# A nanobody against an alpha-L-rhamnosidase C-terminal domain-containing protein

Our starting design was a 119-residue nanobody, set against the strands and nearby loops of an alpha-L-rhamnosidase C-terminal domain-containing protein from Streptomyces. All structures and binding changes here came from computer prediction, with no laboratory measurement.

Target sequence: MNQTAESVGYRQLEIAPAVVGDLSHASGSYRTPQGVVSSAWNKDDRGRLTLKVGVPVGSTALVRVPADPQDHVTAHGSSRPTSEGRTADTANYRVGAGRYTFTVG

Starting nanobody: QVQLQESGGGLVQAGGSLRLSCAASGSISSALFLGWYRQAPGKLRELVAAIIFGGGEKYADSVKGRFTISRDNAKNTVYLQMNSLKAEDTAVYYCNAVLARRGRVHDYWGQGTQVTVSS

Structure prediction before any mutation:
């Protein structure tokens, strides 16, 4: 995989005795011929996932949102994401160019 | 709960290679973050390598070109291939997975595997 932009969310510092804190966010990107595909996730103060995805003009993407089958997923963005079903551990959406937000909870 | 178990550590001479494995008791295919950390005695735990949701890989500067993280989703296993090992790579190596389960984001850690590089 060709990583062109670097962003790893901060870990809570290891201030307590030798215990690594939870990772609260991370982001990544991937360059394609049509431009940069980006993703970023964060965990809110109740532990819920928010995933943000950017898709370049001229592209579509299949977004496999981490979610259990009974989790509620809210999906919205520049255009209406199209649900393409679920697996045991994802909810799948097809999106066109633009920016999108998925929440799981 | 997902459990992580590392294996493949041991004693190796400088310049040698080891491959660490981290077997998960559940699916890692949709993981938000899969990582290897290490901690030497008296040192802080440091990130060595990670696979980030969206396909990106990150490496500590000290291991770039020598270590490679990978995964096999069918086996729910994360690997760390460690080549050209140096004495400073001696540490306990820990596997970490960040997964979304039951609508919440969870961190999971293995118990660690010792890697000792002799000069």
């Amino acid at each position: 995989m060709n990583q062109t932009a670097e962003s790893v969310g901060y870990r809570q510092l290891e201030i307590a005795p030798a215990v690594v804190g939870d990772l609260s966010h991370a982001s990544g990107s991937y360059r394609t011929p049509q431009g940069v595909v980006s993703s970023a996730w964060n965990k809110d103060d109740r532990g819920r996932l928010t995933l943000k995805v950017g898709v370049p003009v001229g592209s579509t993407a299949l977004v496999r949102v981490p979610a259990d089958p009974q989790d509620h997923v809210t999906a919205h963005g520049s255009s209406r994401p199209t649900s393409e079903g679920r697996t045991a551990d994802t909810a799948n959406y097809r999106v066109g160019a633009g920016r999108y937000t998925f929440t799981v909870g | 709960q997902v459990q992580l178990q590392e294996s493949g550590g041991g004693l190796v001479q400088a310049g040698g290679s080891l491959r660490l494995s981290c077997a998960a008791s559940g699916s890692i295919s949709s993981a938000l973050f899969l990582g290897w950390y290490r901690q030497a005695p008296g040192k802080l735990r440091e990130l060595v390598a990670a696979i980030i949701f969206g396909g990106g890989e990150k490496y500590a500067d000290s291991v770039k070109g020598r270590f490679t993280i990978s995964r096999d989703n069918a086996k729910n296993t994360v690997y760390l291939q460690m080549n050209s090992l140096k004495a400073e790579d001696t540490a306990v190596y820990y596997c970490n997975a960040v997964l979304a389960r039951r609508g919440r984001v969870h961190d999971y850690w293995g118990q660690g595997t010792q890697v000792t590089v002799s000069s």

Residues are numbered sequentially along each chain, without an antibody numbering scheme. In the binder's CDR1, S27, S29 and S30 hydrogen-bonded to target D89, while L32 lay against target W41 and L49. Binder F53 in CDR2 covered target L51 and P66. CDR3 ran from target D68 and D71, past the R46–L49 stretch, to D22 and L23. Each step swapped binder residues in the best design so far, which we'll call the reference.

1. We began with S29D, F53I and G103N together, and predicted affinity fell sharply. No reliable pose emerged, so the new contacts could not be read. An aspartate at binder position 29 might have repelled target D89, the serine's former partner. But the other swaps altered the residue covering target L51 and P66 and the glycine whose backbone bonded to target D71, so none could be singled out.

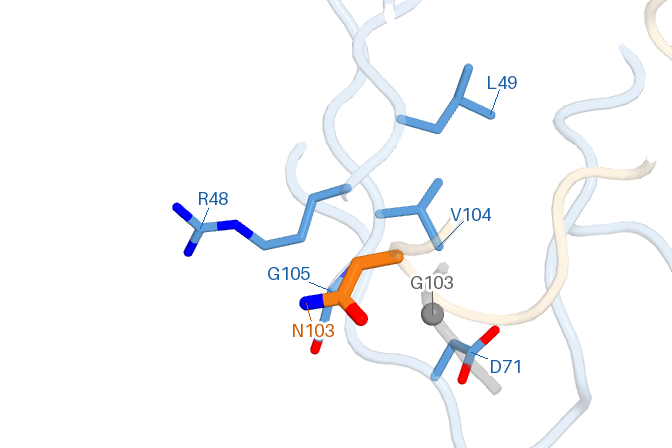
G103N, laid onto the earlier pose near target R48, L49 and D71, with the old side chain in gray, the new one in orange and target residues in blue. Dashes in these pictures mark polar contacts in a single prediction; some don't hold up in repeat predictions, and the text doesn't count them.

2. S30H, in CDR1, left the modelled interaction about as strong as before. The histidine kept a hydrogen bond to target D89 and the contact with P66, and it reached T90. As the pose shifted, however, the bond to the D89 backbone disappeared, as did the one from binder S29. Gains and losses may have cancelled, and we kept the serine.

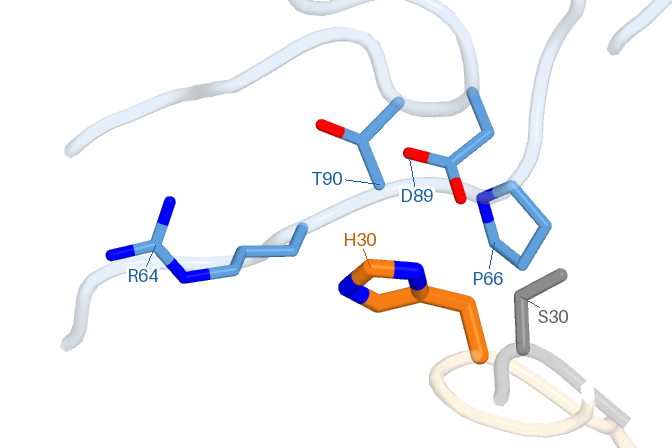
S30H beside target P66, D89 and T90.

3. With I52Q in CDR2, the modelled interaction got weaker. The isoleucine had only grazed target S7, V8, A26 and S27, and the glutamine grazed S27 alone. Yet the pose moved, and the backbones of binder L32 and F53 lost their hydrogen bonds to target W41 and S39. The isoleucine may have been helping to hold its neighbours in place.

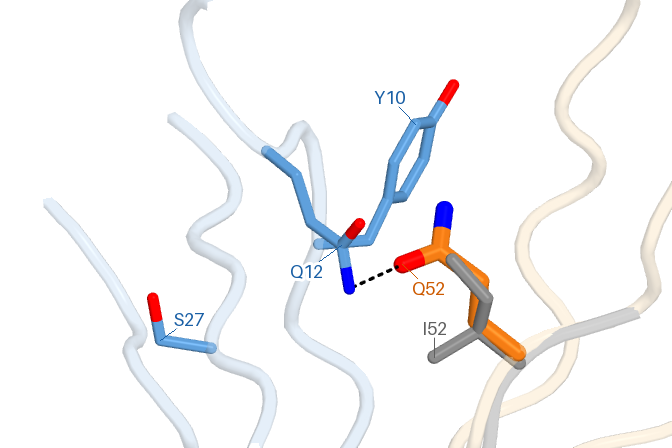
I52Q near target Y10, Q12 and S27, with the old binder laid onto the new pose.

4. Next came D107S in CDR3, and predicted affinity rose. The aspartate had formed a salt bridge with target R11, but it also sat close to the negative charge of target D22. Serine gave up the bridge and hydrogen-bonded to D22 instead. The pose adjusted, shedding some contacts while bringing binder F33 onto target I15 and binder I52 onto target L13. Relieving the repulsion was plausibly worth more than the salt bridge, and this design became the reference.

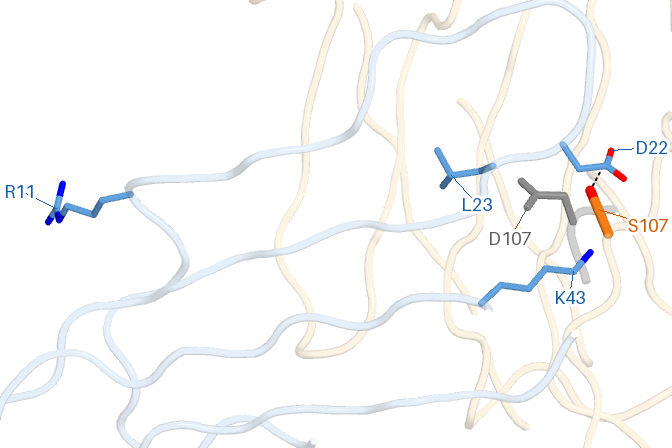
D107S among target R11, D22 and L23.

5. Combining L32M, G56W and R102N weakened the modelled interaction. Binder M32 reproduced the leucine's contacts, and N102 kept the backbone bond to target D68. The tryptophan spread over target L13 and G28–Y30, where glycine had hardly made contact, while binder A100 came off target P66. Covering more surface had not been enough, though we could not say which swap was responsible.

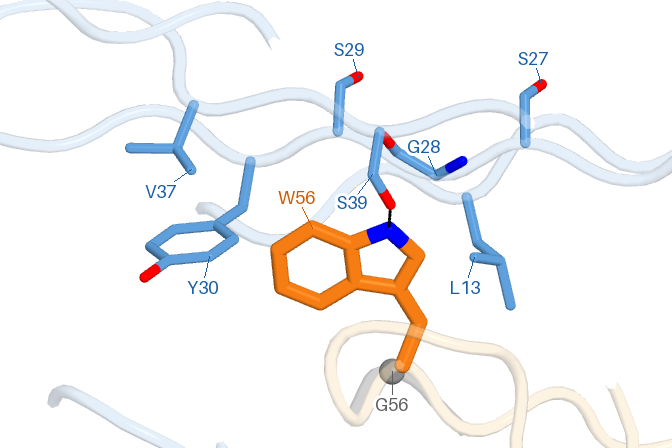
G56W next to target L13, G28, S29 and Y30.

6. Predicted affinity also fell with S30R, F33L and G56M. The arginine still rested on target P66 and D89 but lacked the serine's hydrogen bonds, and binder S27 let go of D89 too. The smaller leucine only brushed target I15 and L23, which phenylalanine had packed against. Methionine covered the same patch as the tryptophan of step 5, and binder A100 again left target P66. Any of these changes could have contributed.

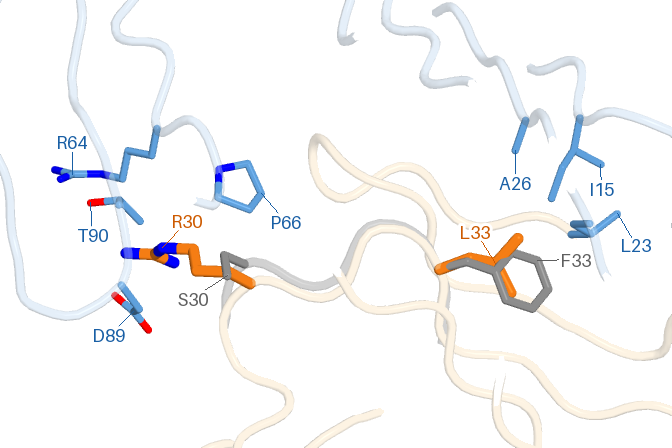
S30R and F33L with target I15, L23, P66 and D89.

7. R101P, in CDR3, made the modelled interaction weaker. Both arginine and proline were at the very edge of contact with target D68, so direct contacts explained little. Elsewhere, binder G103 gained a backbone bond to target L49 and binder V105 met target W41, but binder A100 lost target P66. The loop seemed to have settled differently.

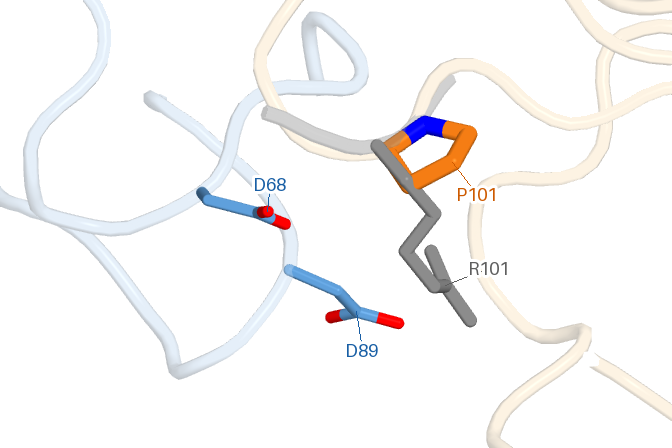
R101P near target D68 and D89.

8. When we tried F53V alone, predicted affinity dropped. The phenylalanine had lain across target L51 and P66. Valine made a backbone hydrogen bond to target S39 but packed against neither residue, and the shifted pose separated binder I52 from target L13. This hydrophobic patch apparently needed a side chain with more reach than valine.

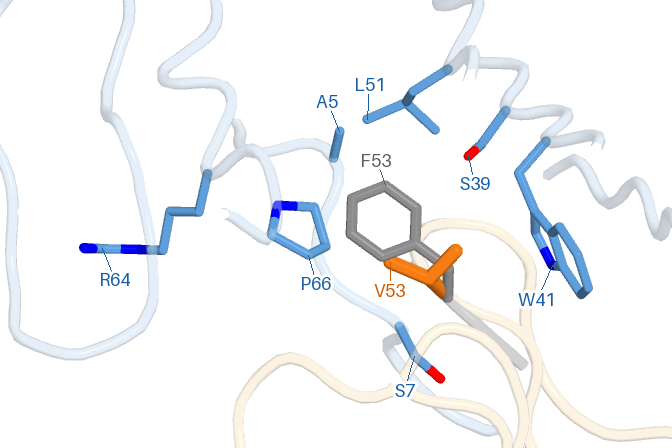
F53V facing target S39, L51 and P66.

9. The swap R101H gave a weaker modelled interaction. Histidine, too, scarcely met target D68, and the changes in CDR3 repeated those of step 7, including the loss of binder A100's contact with target P66. That argued against proline's rigidity as the whole explanation. Arginine may have supported the loop's shape or attracted the acidic D68 from a distance, but the contacts did not settle it.

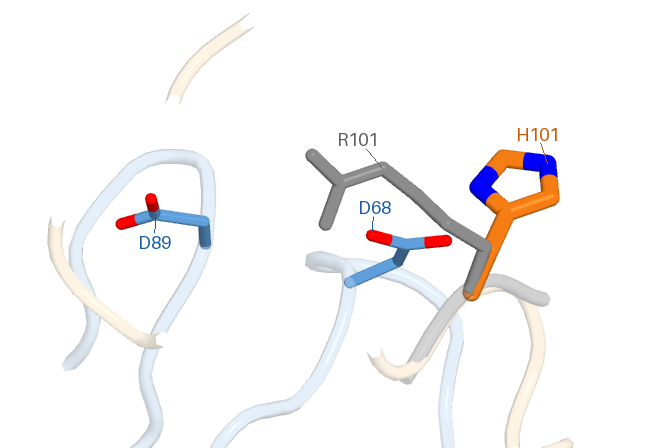
R101H near target D68 and D89.

10. With A100L in CDR3, the modelled interaction got stronger. Alanine had touched only target P66, whereas leucine kept that contact and extended to target L49, A67 and V104. Nothing else at the interface changed appreciably, so the likely reason was that leucine filled a hydrophobic hollow that a methyl group had left mostly empty. We carried L100 forward in the new reference.

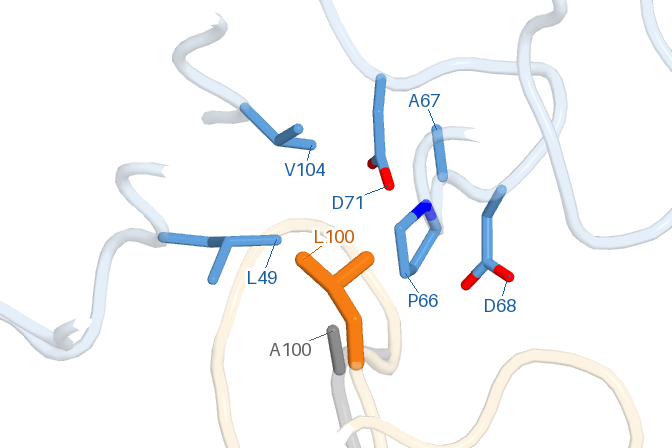
A100L among target L49, P66, A67 and V104.

11. Three swaps came together here, F33W, F53L and G54M, and predicted affinity rose. The tryptophan held target L23 and added A26. Leucine preserved the phenylalanine's packing on target L51 and P66, which valine had failed to do. Methionine reached target V53 and V63 from a position that had offered almost no contact. The pose shifted, and binder G55 formed a backbone-to-backbone bond with target S29. The added hydrophobic contact probably helped, but the credit belonged to the set, and all three entered the reference.

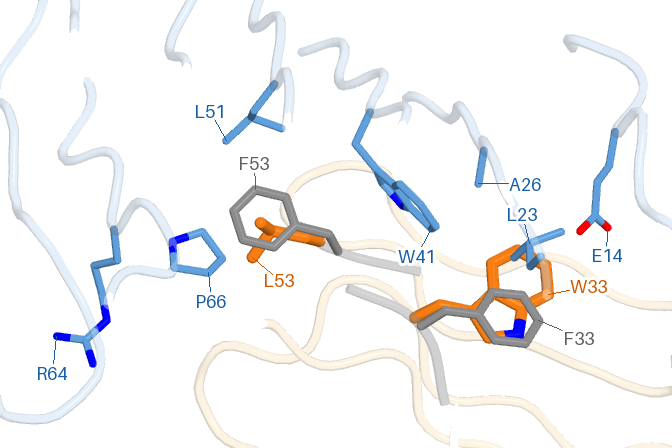
F53L and F33W with target L23, A26, L51 and P66.

12. Restoring the alanine with L100A lowered predicted affinity. The contacts with target L49, A67 and V104 vanished, leaving only P66. This mirrored step 10 and showed that the leucine still mattered after the changes to CDR1 and CDR2, so it stayed.

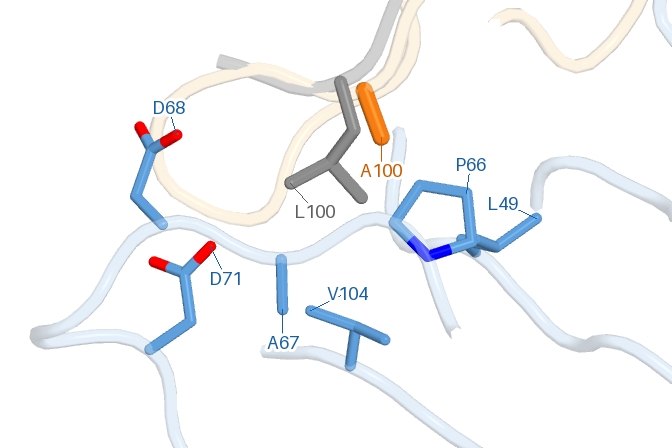
L100A among target L49, P66, A67 and V104.

13. R102G made no real difference to the modelled interaction. This CDR3 position bonded to target D68 through its backbone, which glycine could do as well as arginine, although binder S107 slipped off target D22. The long, charged side chain appeared dispensable, but with no gain the reference was unchanged.

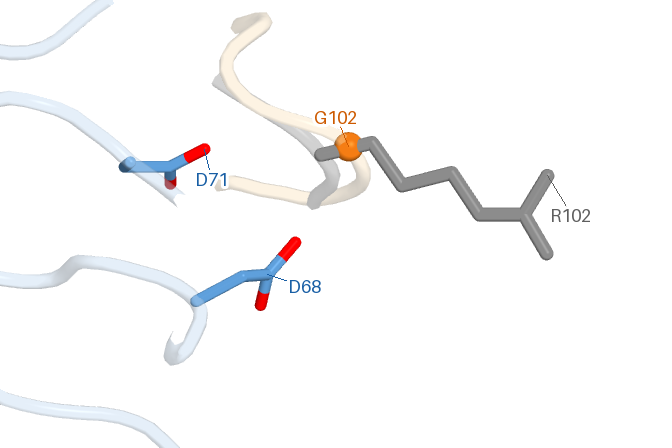
R102G beside target D68 and D71.

14. With L32R, G55D and V105L, the modelled interaction became far weaker. The nanobody took a different pose altogether. The arginine abandoned the leucine's site on target W41 and L49 and formed a salt bridge with target D68. Binder D55 lost the backbone bond to target S29, and binder L105 lost the one to target G47. Placing charges at a hydrophobic contact and a close backbone contact may have dislodged the binder, though no swap was tested alone.

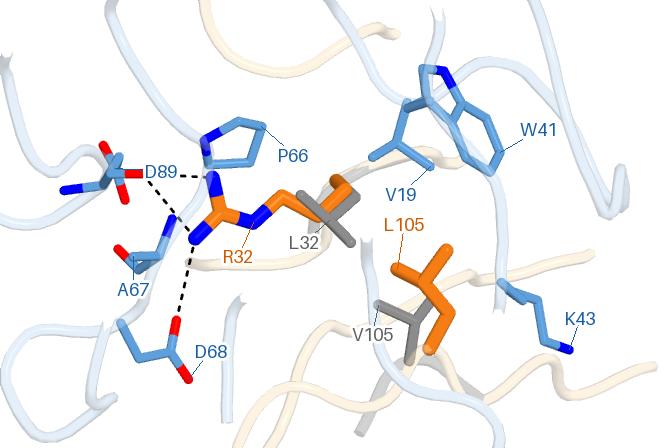
L32R and V105L with target V19, W41, K43 and D68, the old binder laid onto the new pose.

15. Predicted affinity fell with the single swap G55L. Leucine packed against target L13, S27, G28 and S39, but the glycine's backbone bond to target S29 was gone. In the shifted pose, binder L53 also lost its bond to target S39, and binder M54 left target V63. Glycine probably let CDR2 lie close against the target's strand in a way that a bulky side chain prevented.

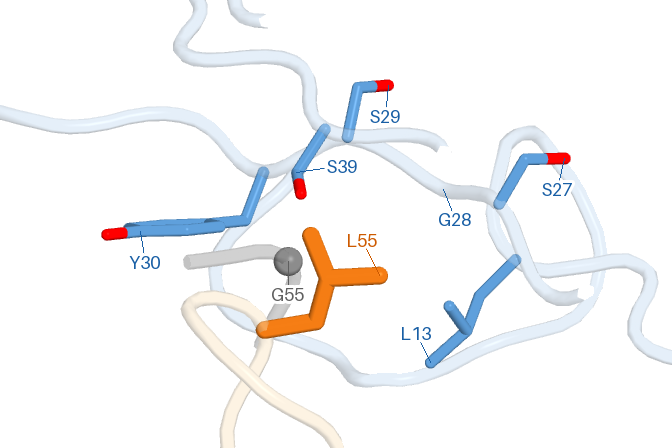
G55L against target L13, S27, G28, S29 and S39.

16. After R102Y, predicted affinity was essentially unchanged, and so the reference stood. Tyrosine kept the backbone bond to target D68 and added no contacts. Arginine, glycine and tyrosine had now performed alike here, suggesting that this position contributed mainly through its backbone.

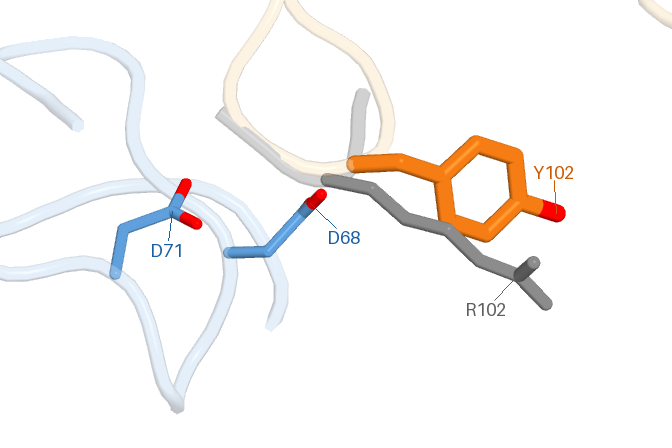
R102Y beside target D68 and D71.

17. S30T left the modelled interaction at much the same strength. Threonine packed against target P66 and T90 but lost the serine's hydrogen bonds to D89, and binder L32 came off target P66. As in step 2, contact with T90 may have offset the lost bonding, so those bonds did not look essential. Serine remained in the reference.

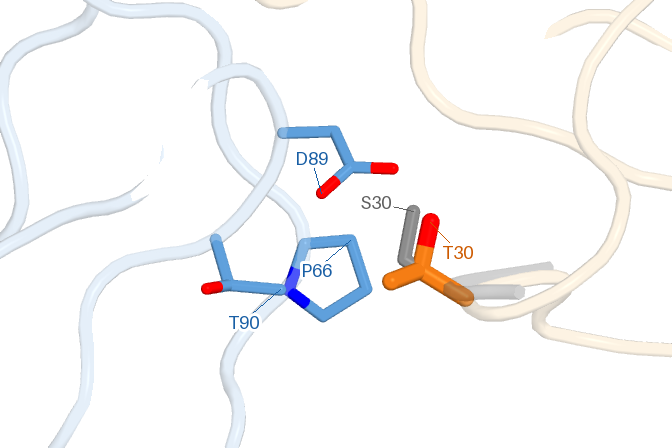
S30T beside target P66, D89 and T90.

18. G55F, R101T and S107N together brought a steep fall in predicted affinity. Phenylalanine spread across target L13, S27–Y30 and S39, at the cost of the backbone bond to target S29. Threonine stayed at the fringe of target D68, while asparagine kept contact with D22 and bonded to the backbone of target L23. The pose shifted, breaking hydrogen bonds from binder S30 to target D89 and from binder L32 to target W41. The result fitted earlier losses at binder positions 55 and 101, but could not be divided among the swaps.

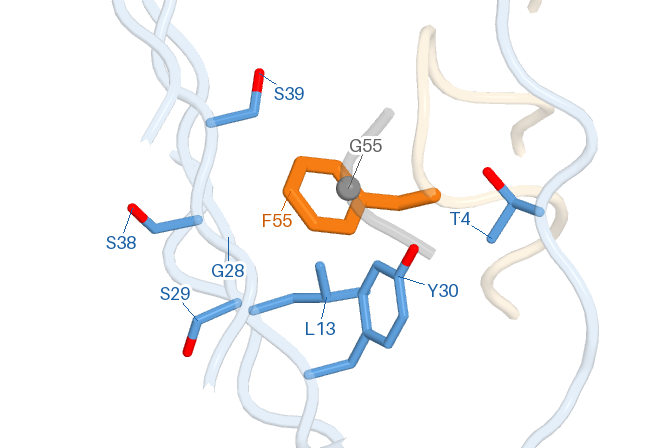
G55F against target L13, G28, S29, Y30 and S39.

The best design overall was the reference from step 11, carrying F33W, F53L, G54M, A100L and D107S. Its predicted affinity was far above that of the start, and its interface was modelled with confidence.

Final nanobody: QVQLQESGGGLVQAGGSLRLSCAASGSISSALWLGWYRQAPGKLRELVAAIILMGGEKYADSVKGRFTISRDNAKNTVYLQMNSLKAEDTAVYYCNAVLLRRGRVHSYWGQGTQVTVSS

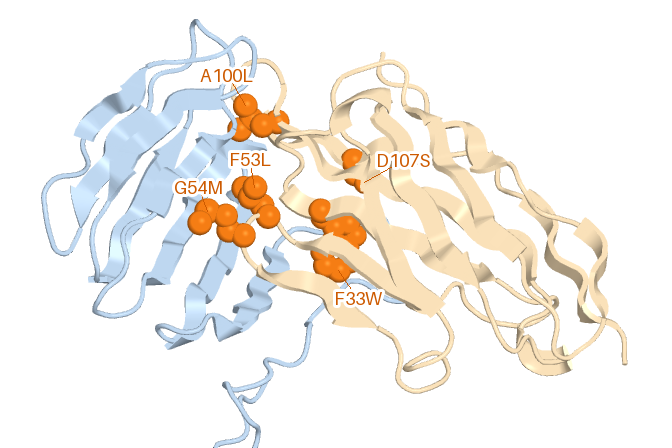
The final complex, with the target in pale blue, the binder in pale orange and the side chains that differ from the start as orange spheres.

So what did this target want from a binder? Above all, the predictions favored hydrophobic side chains long enough to reach its nonpolar patches. The clearest case was leucine at binder position 100, against target L49, P66, A67 and V104. Leucine or phenylalanine at 53 covered target L51 and P66, and binder L32 sat on target W41 and L49. Binder W33, on target L23 and A26, and binder M54, on target V53 and V63, were favored as part of a set.

Around that core, the predictions preferred a small neutral residue at binder position 107, beside target D22, and glycine at 55, where the backbones met. They also favored keeping binder I52 and R101 despite their modest direct contacts. Binder position 102 tolerated very different side chains, and 30 accepted serine, threonine or histidine. The things to avoid were an acid next to target D22, shrinking binder position 100 to alanine or 53 to valine, and bulk at 55. Large residues at 56 and arginine at 32 were suspect as well, though both were seen only in combination with other swaps.